Engineer: The target is a DinI family protein from Enterobacterales: MRVEIKIDRRNEKSLPSDGLEQIDRELKKRLNKKYHSTETSTRFATATDIVITGASKDASKVIRKMVEEMFEEADEWLVCEEIEIA

The starting design is a 68-residue minibinder: MSAKERRALAQYEAEGALPNVVFELRVRQARREGGKNLDAELAKITQDFKASLARLDKAYERKVKALQ

Backbone model:
């Protein structure tokens, strides 16, 4: 199955420079606990959306809820690193 | 402001972006489904979004207070 997260570019300025990588990593971690052979991608786009392919209707509903929960729990996994170069 | 305080602020701003993304996802999904209670569903999504932001504000205030 494949799960793509599209994030509206308006959110880019608030996220750390590796924000998409952290989101993708956390999504893979949660998906792998429940599903086998998952592929993920996360990118900025003109509109926010989740695109799921190769999953049943029921699994897609669970995955959408998993992504929402993941984002509401950002304090558990999202780390902001500032550039510390003087 | 200390490095820890700057990091706490950056973390707060980043964490605030994700409730906004959840709001956008939920609105898009609700409109795609087009149920007969769409207006009520959108109102609930907005209320939950505001509650999430309020929780983040309080958590940030506690974090900053603990660093002082």
């Amino acid at each position: 199955m494949r799960v793509e997260i599209k994030i509206d570019r308006r959110n880019e300025k608030s996220l750390p420079s590796d924000g998409l990588e952290q989101i993708d990593r956390e999504l893979k971690k949660r998906l792998n606990k429940k599903y086998h052979s998952t592929e993920t991608s996360t990118r900025f786009a003109t509109a926010t959306d989740i695109v799921i392919t190769g999953a049943s209707k029921d699994a897609s509903k669970v995955i959408r809820k998993m992504v929402e929960e993941m984002f509401e729990e950002a304090d558990e996994w999202l780390v902001c690193e500032e550039i510390e170069i003087a | 402001m200390s490095a820890k305080e700057r990091r706490a602020l950056a973390q707060y701003e980043a964490e605030g972006a994700l409730p906004n993304v959840v709001f956008e996802l939920r609105v898009r999904q609700a409109r795609r489904e087009g149920g007969k209670n769409l207006d009520a569903e959108l109102a609930k999504i907005t209320q939950d979004f505001k509650a999430s932001l309020a929780r983040l504000d309080k958590a940030y205030e506690r974090k900053v207070k603990a660093l002082q």

How does it sit?

Analyst: None of these binders has been made or tested; structures and binding effects alike are predictions. The binder's first helix lies across the target, with Leu18, Val21, Val22 and Leu25 gathered around target Phe71. Binder Arg26 forms a salt bridge with target Glu68, and binder Arg28 and Arg32 pair with target Asp49.

Engineer: Suppose we introduce A10Y and A17L. Binder Ala10 grazes target Cys80, and binder Ala17 rests on target Leu15. What happens?

Analyst: Predicted binding weakens sharply. The tyrosine meets target Cys80 and Ile83, while the leucine contacts target Asn11 instead of Leu15. Added bulk may fit poorly, but neither change is isolated.

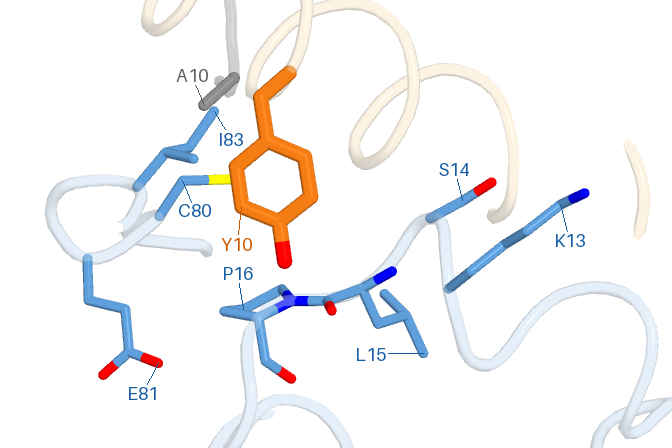
A10Y, with the old side chain gray, the new one orange, and target residues including Cys80 and Ile83 blue. The close-ups each come from a single predicted structure, whose polar contacts are dashed; the text goes by what most predictions agree on, which may be fewer bonds.

Engineer: Do L25V and R28A improve affinity? Binder Leu25 touches target Thr48, Asp49, Ile50 and Phe71, and the arginine pairs with that aspartate.

Analyst: No, predicted affinity drops. Valine falls short of target Asp49 and Phe71, and alanine loses the salt bridge. Either loss could matter.

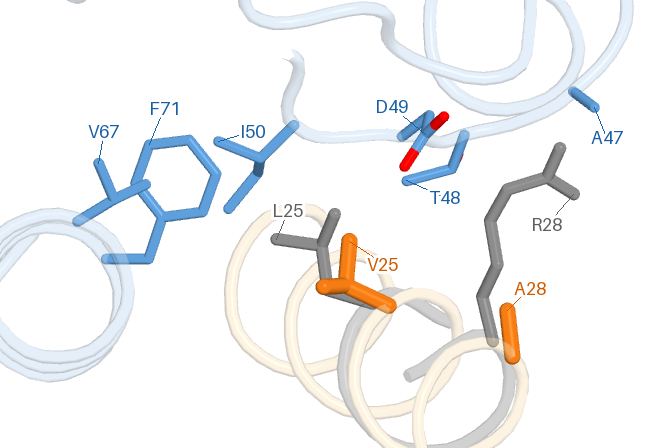
L25V and R28A beside target Thr48, Asp49, Ile50 and Phe71.

Engineer: What does E13K do, where the glutamate only brushes target Ser14?

Analyst: It leaves predicted affinity alone. Lysine is equally peripheral, which probably makes the charge reversal tolerable.

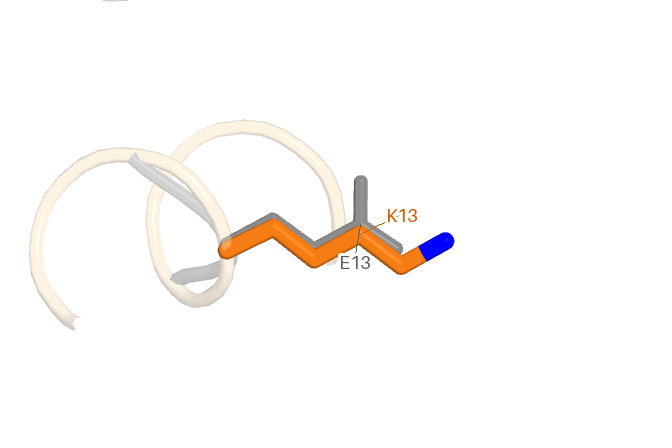
E13K, with no target residue close enough to draw.

Engineer: Should we expect improvement from A14L and N20R? The alanine skims target Ser14, Leu15, Pro16, Leu78 and Cys80, and the asparagine grazes target Asn11.

Analyst: No, expect a large decline. Arginine stays marginal, leucine presses into the target's loops, and binder Gln11 loses its hydrogen bond to target Cys80. Crowding by leucine is a plausible cause.

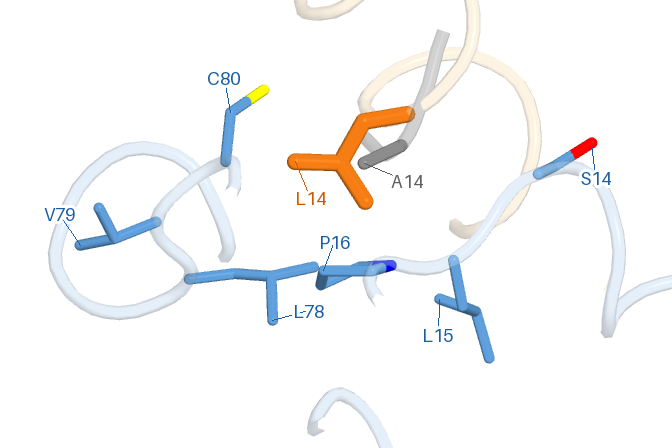
A14L among target Leu15, Pro16, Leu78 and Cys80.

Engineer: Suppose E15N replaces the glutamate lying against target Asp75. What happens?

Analyst: Probably little change in modelled binding. Asparagine keeps the contact, suggesting that the charge matters little.

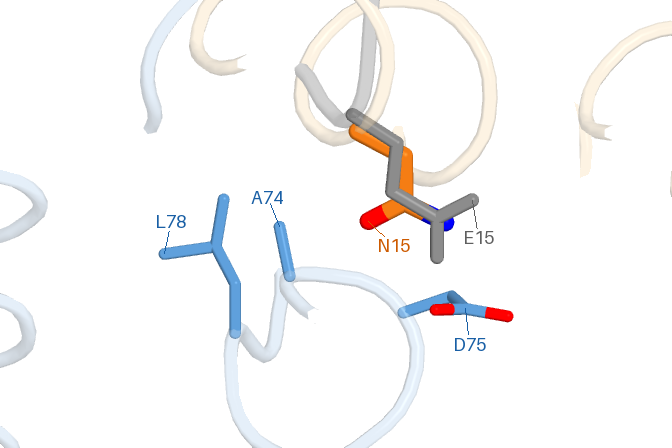
E15N near target Ala74, Asp75 and Leu78.

Engineer: Does V27T improve affinity? That valine has no lasting target contact.

Analyst: Yes, predicted affinity improves, and this candidate becomes the running best. Threonine makes no lasting contact either, so the interface doesn't explain the gain.

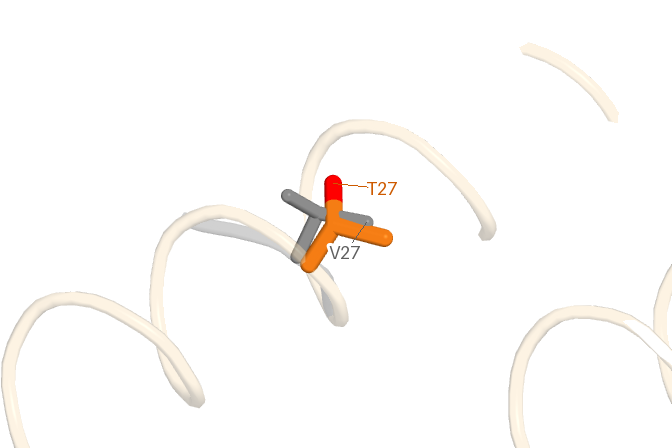
V27T, with no target residue near enough to show.

Engineer: With V27T kept, what do P19L and D39G do? The proline hardly reaches target Glu72, and the aspartate, in the binder's second helix, is off the interface.

Analyst: They raise predicted affinity greatly, and both join the running best. Leucine lies against target Glu72, which gains a salt bridge to binder Arg26 while losing its bonds to binder Ser52 and Arg55. Replacing proline may improve the helix and its packing, though the glycine could also contribute.

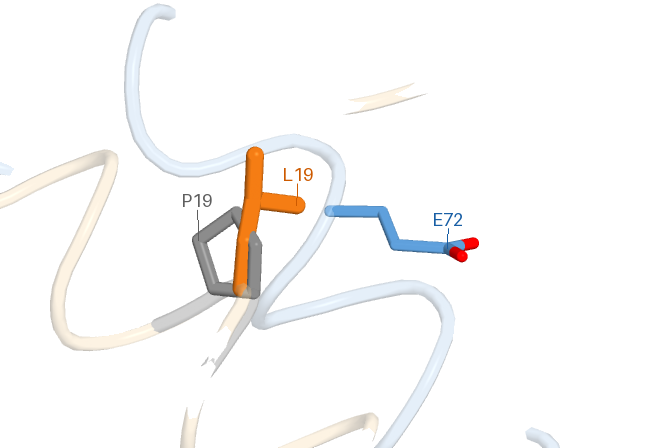
P19L beside target Glu72.

Engineer: Should R7H and Q11K improve on that? The arginine brushes target Cys80, Glu81 and Glu82, and the glutamine hydrogen-bonds to the target backbone at Leu78 and Cys80.

Analyst: No, expect no meaningful change. Histidine bonds to the target backbone at Cys80, and lysine at Asp75 and Leu78, apparently an even trade.

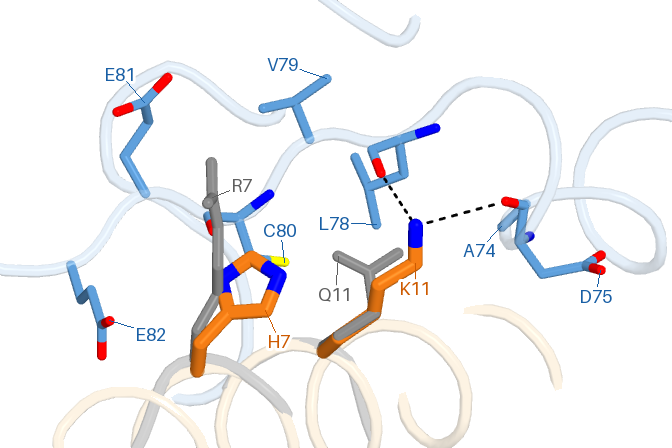
R7H and Q11K near target Asp75, Leu78 and Cys80.

Engineer: Suppose we make V21L and V22H. Both valines touch target Phe71, and the second also meets target Glu68.

Analyst: Binding is predicted to weaken. Leucine adds target Ile7 and Asn11, but histidine trades target Phe71 for Glu72, and binder Arg26 loses its salt bridges. A polar ring may suit this hydrophobic patch poorly.

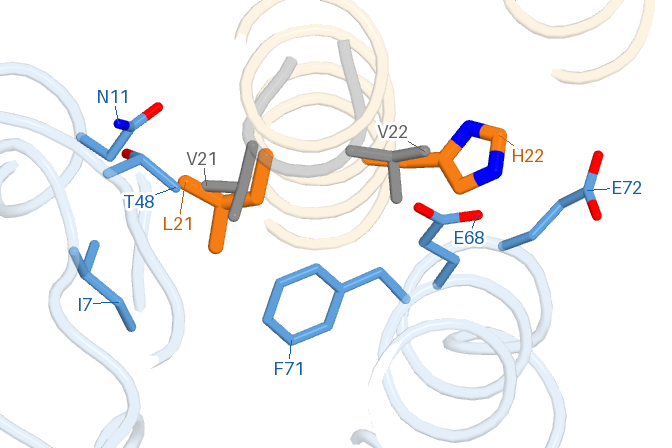
V21L and V22H with target Ile7, Glu68, Phe71 and Glu72.

Engineer: Do E15S and Q29V improve affinity? The glutamate rests on target Asp75, and the glutamine skims target Arg64.

Analyst: No, predicted affinity drops. Both new residues scarcely touch the target, binder Leu25 leaves target Phe71, and binder Arg26 loses its salt bridges. Serine and valine both favor helices less, which might unsettle the binding face.

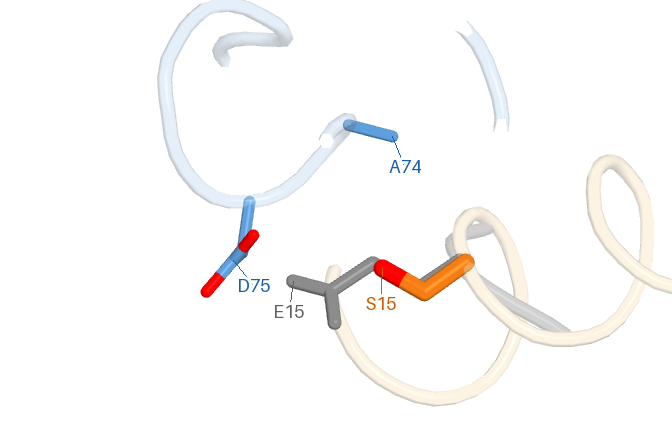
E15S beside target Ala74 and Asp75.

Engineer: What does V21L do alongside E24H? The valine touches target Phe71, and the glutamate hydrogen-bonds to target Thr48, near the like charge of target Asp8.

Analyst: Predicted affinity holds. Leucine reaches target Ile7, Thr48 and Phe71, while histidine disengages, perhaps shedding repulsion along with the hydrogen bond. This makes V22H the likelier culprit earlier, without proving it.

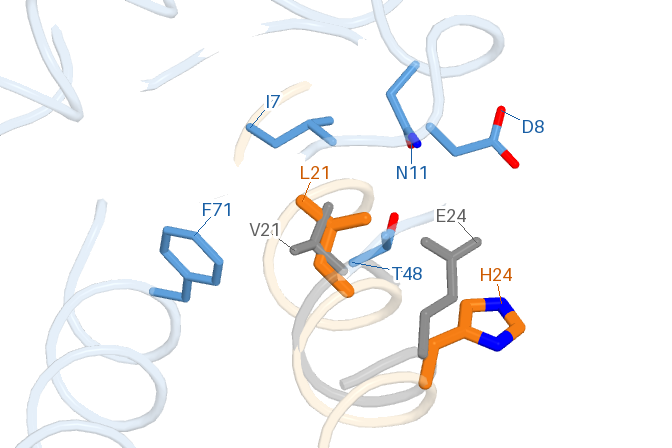
V21L and E24H near target Ile7, Asp8, Thr48 and Phe71.

Engineer: Should we expect gains from A14P and Q29D? The alanine now touches target Leu15 and shares a backbone hydrogen bond with target Ser14. The glutamine grazes target Arg64.

Analyst: No, expect a steep decline. The binder shifts, its Gln11 loses the bond to target Leu78, and the aspartate sits near target Glu68. Proline contacts the target's loops but lacks an amide hydrogen, so helix distortion and charge repulsion are both plausible.

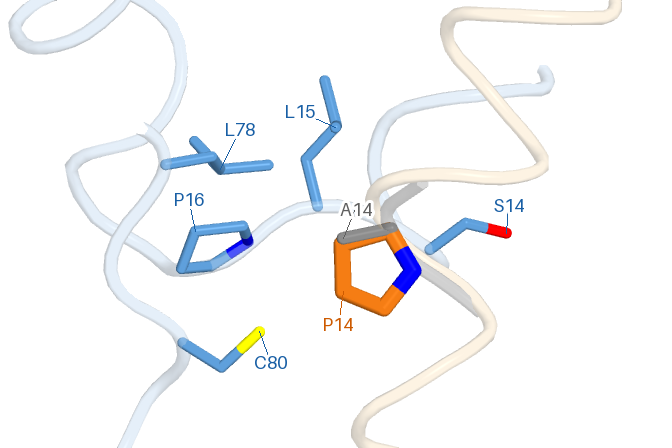
A14P among target Ser14, Leu15, Pro16 and Cys80.

Engineer: Suppose we combine L18E and R28A. The leucine nestles against target Leu15, Phe71 and Trp77, and the arginine pairs with target Asp49.

Analyst: Modelled binding weakens. Glutamate additionally touches target Ile23, Ala74 and Leu78, but burying a charge there is probably costly. Alanine also forfeits the salt bridge, so the blame can't be assigned.

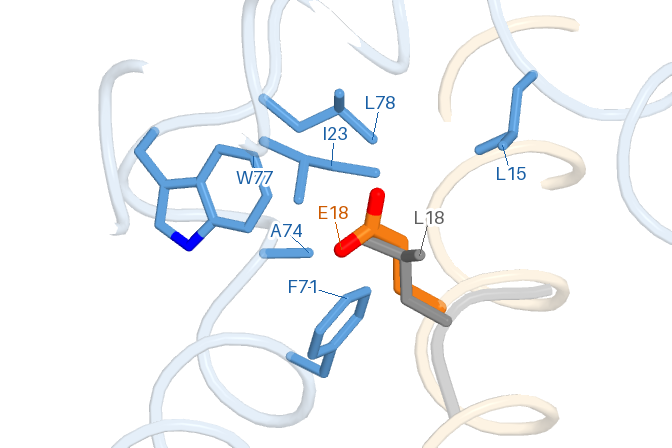
L18E amid target Leu15, Ile23, Phe71 and Trp77.

Engineer: Do E24T and R28K improve affinity? The glutamate bonds to target Thr48, and the arginine to target Asp49.

Analyst: No, predicted affinity is steady. Threonine still touches target Thr48, and lysine bonds to that residue's backbone. Less repulsion from target Asp8 may offset the lost salt bridge.

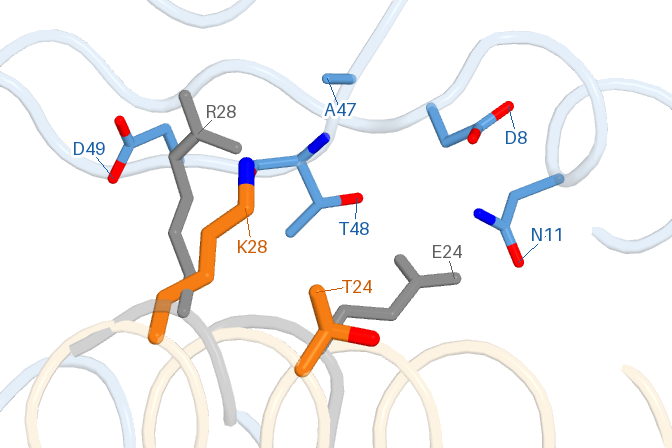
E24T and R28K near target Asp8, Thr48 and Asp49.

Engineer: What does R32K do? That arginine pairs with target Asp49 but lies near target Arg64.

Analyst: It leaves computed affinity about the same. Lysine makes no lasting contact, so losing both attraction and repulsion may cancel out.

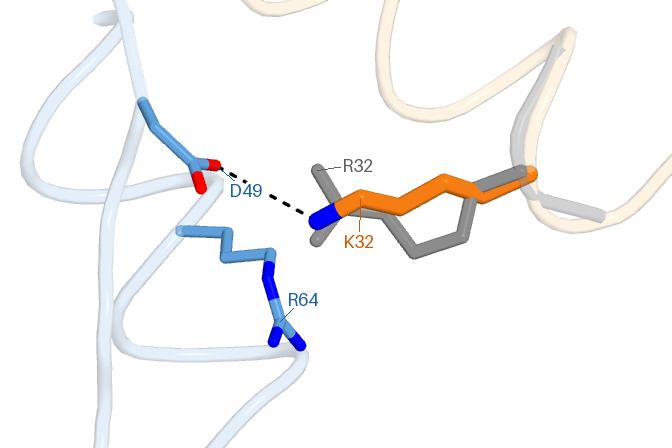
R32K with target Asp49 and Arg64.

Engineer: Should S52R help? This second-helix serine now only brushes target Glu72.

Analyst: No, expect little difference. Arginine forms a salt bridge with that glutamate, possibly redundant because binder Arg26 already pairs with it.

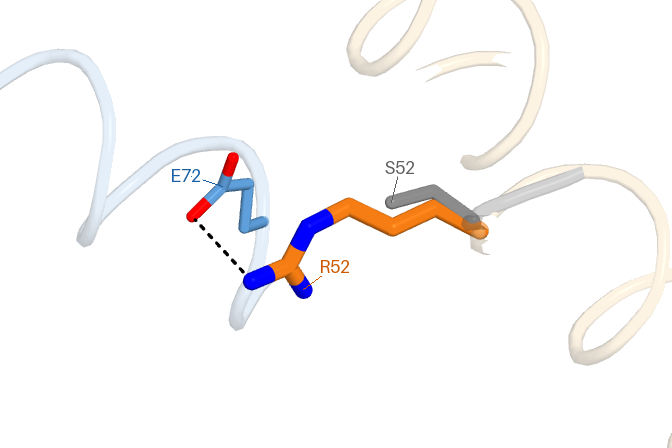
S52R beside target Glu72.

Engineer: Suppose R7N replaces the arginine skimming target Cys80, Glu81 and Glu82.

Analyst: Predicted binding hardly moves. Asparagine touches target Glu81 and bonds to the backbone of target Glu82, but contacts at this edge seem to add little.

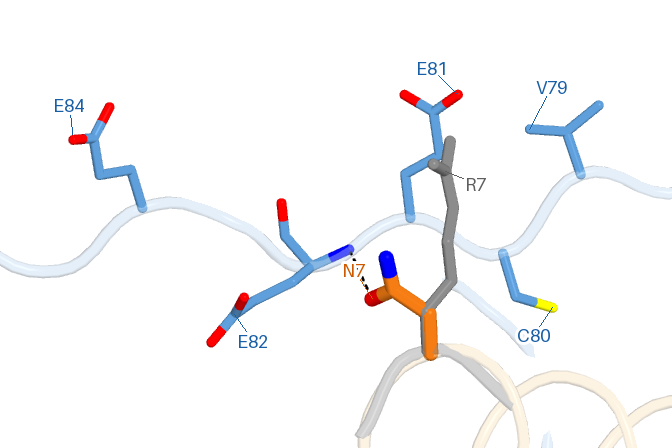
R7N near target Cys80, Glu81 and Glu82.

Engineer: Which candidate is best overall?

Analyst: The one carrying V27T, P19L and D39G, predicted to bind far better than the start, with a confidently modelled interface: MSAKERRALAQYEAEGALLNVVFELRTRQARREGGKNLGAELAKITQDFKASLARLDKAYERKVKALQ

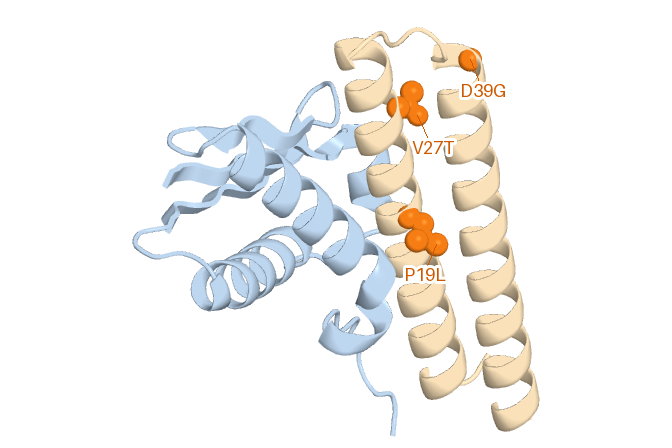
The final complex, with the target pale blue, the binder pale orange and the changed side chains as orange spheres.

Engineer: What does this target want from a binder?

Analyst: The predictions favor a helix with hydrophobic side chains at binder positions 18, 21, 22 and 25 around target Phe71. Beside them, binder Arg26 pairs with target Glu68 and Glu72, a positive residue at binder position 28 faces target Thr48 and Asp49, and a hydrogen-bond donor at binder position 11 reaches the target's loop backbone. They also favor binder Thr27, and Leu19 together with Gly39, while binder positions 7, 13, 24, 32 and 52 tolerate the substitutions tried.

What to avoid is less certain, since it comes from paired changes. The predictions disfavor bulk at binder positions 10, 14 and 17, proline in the binding helix, polar or shortened side chains in the hydrophobic patch, alanine at binder position 28, and negative charge near target Glu68.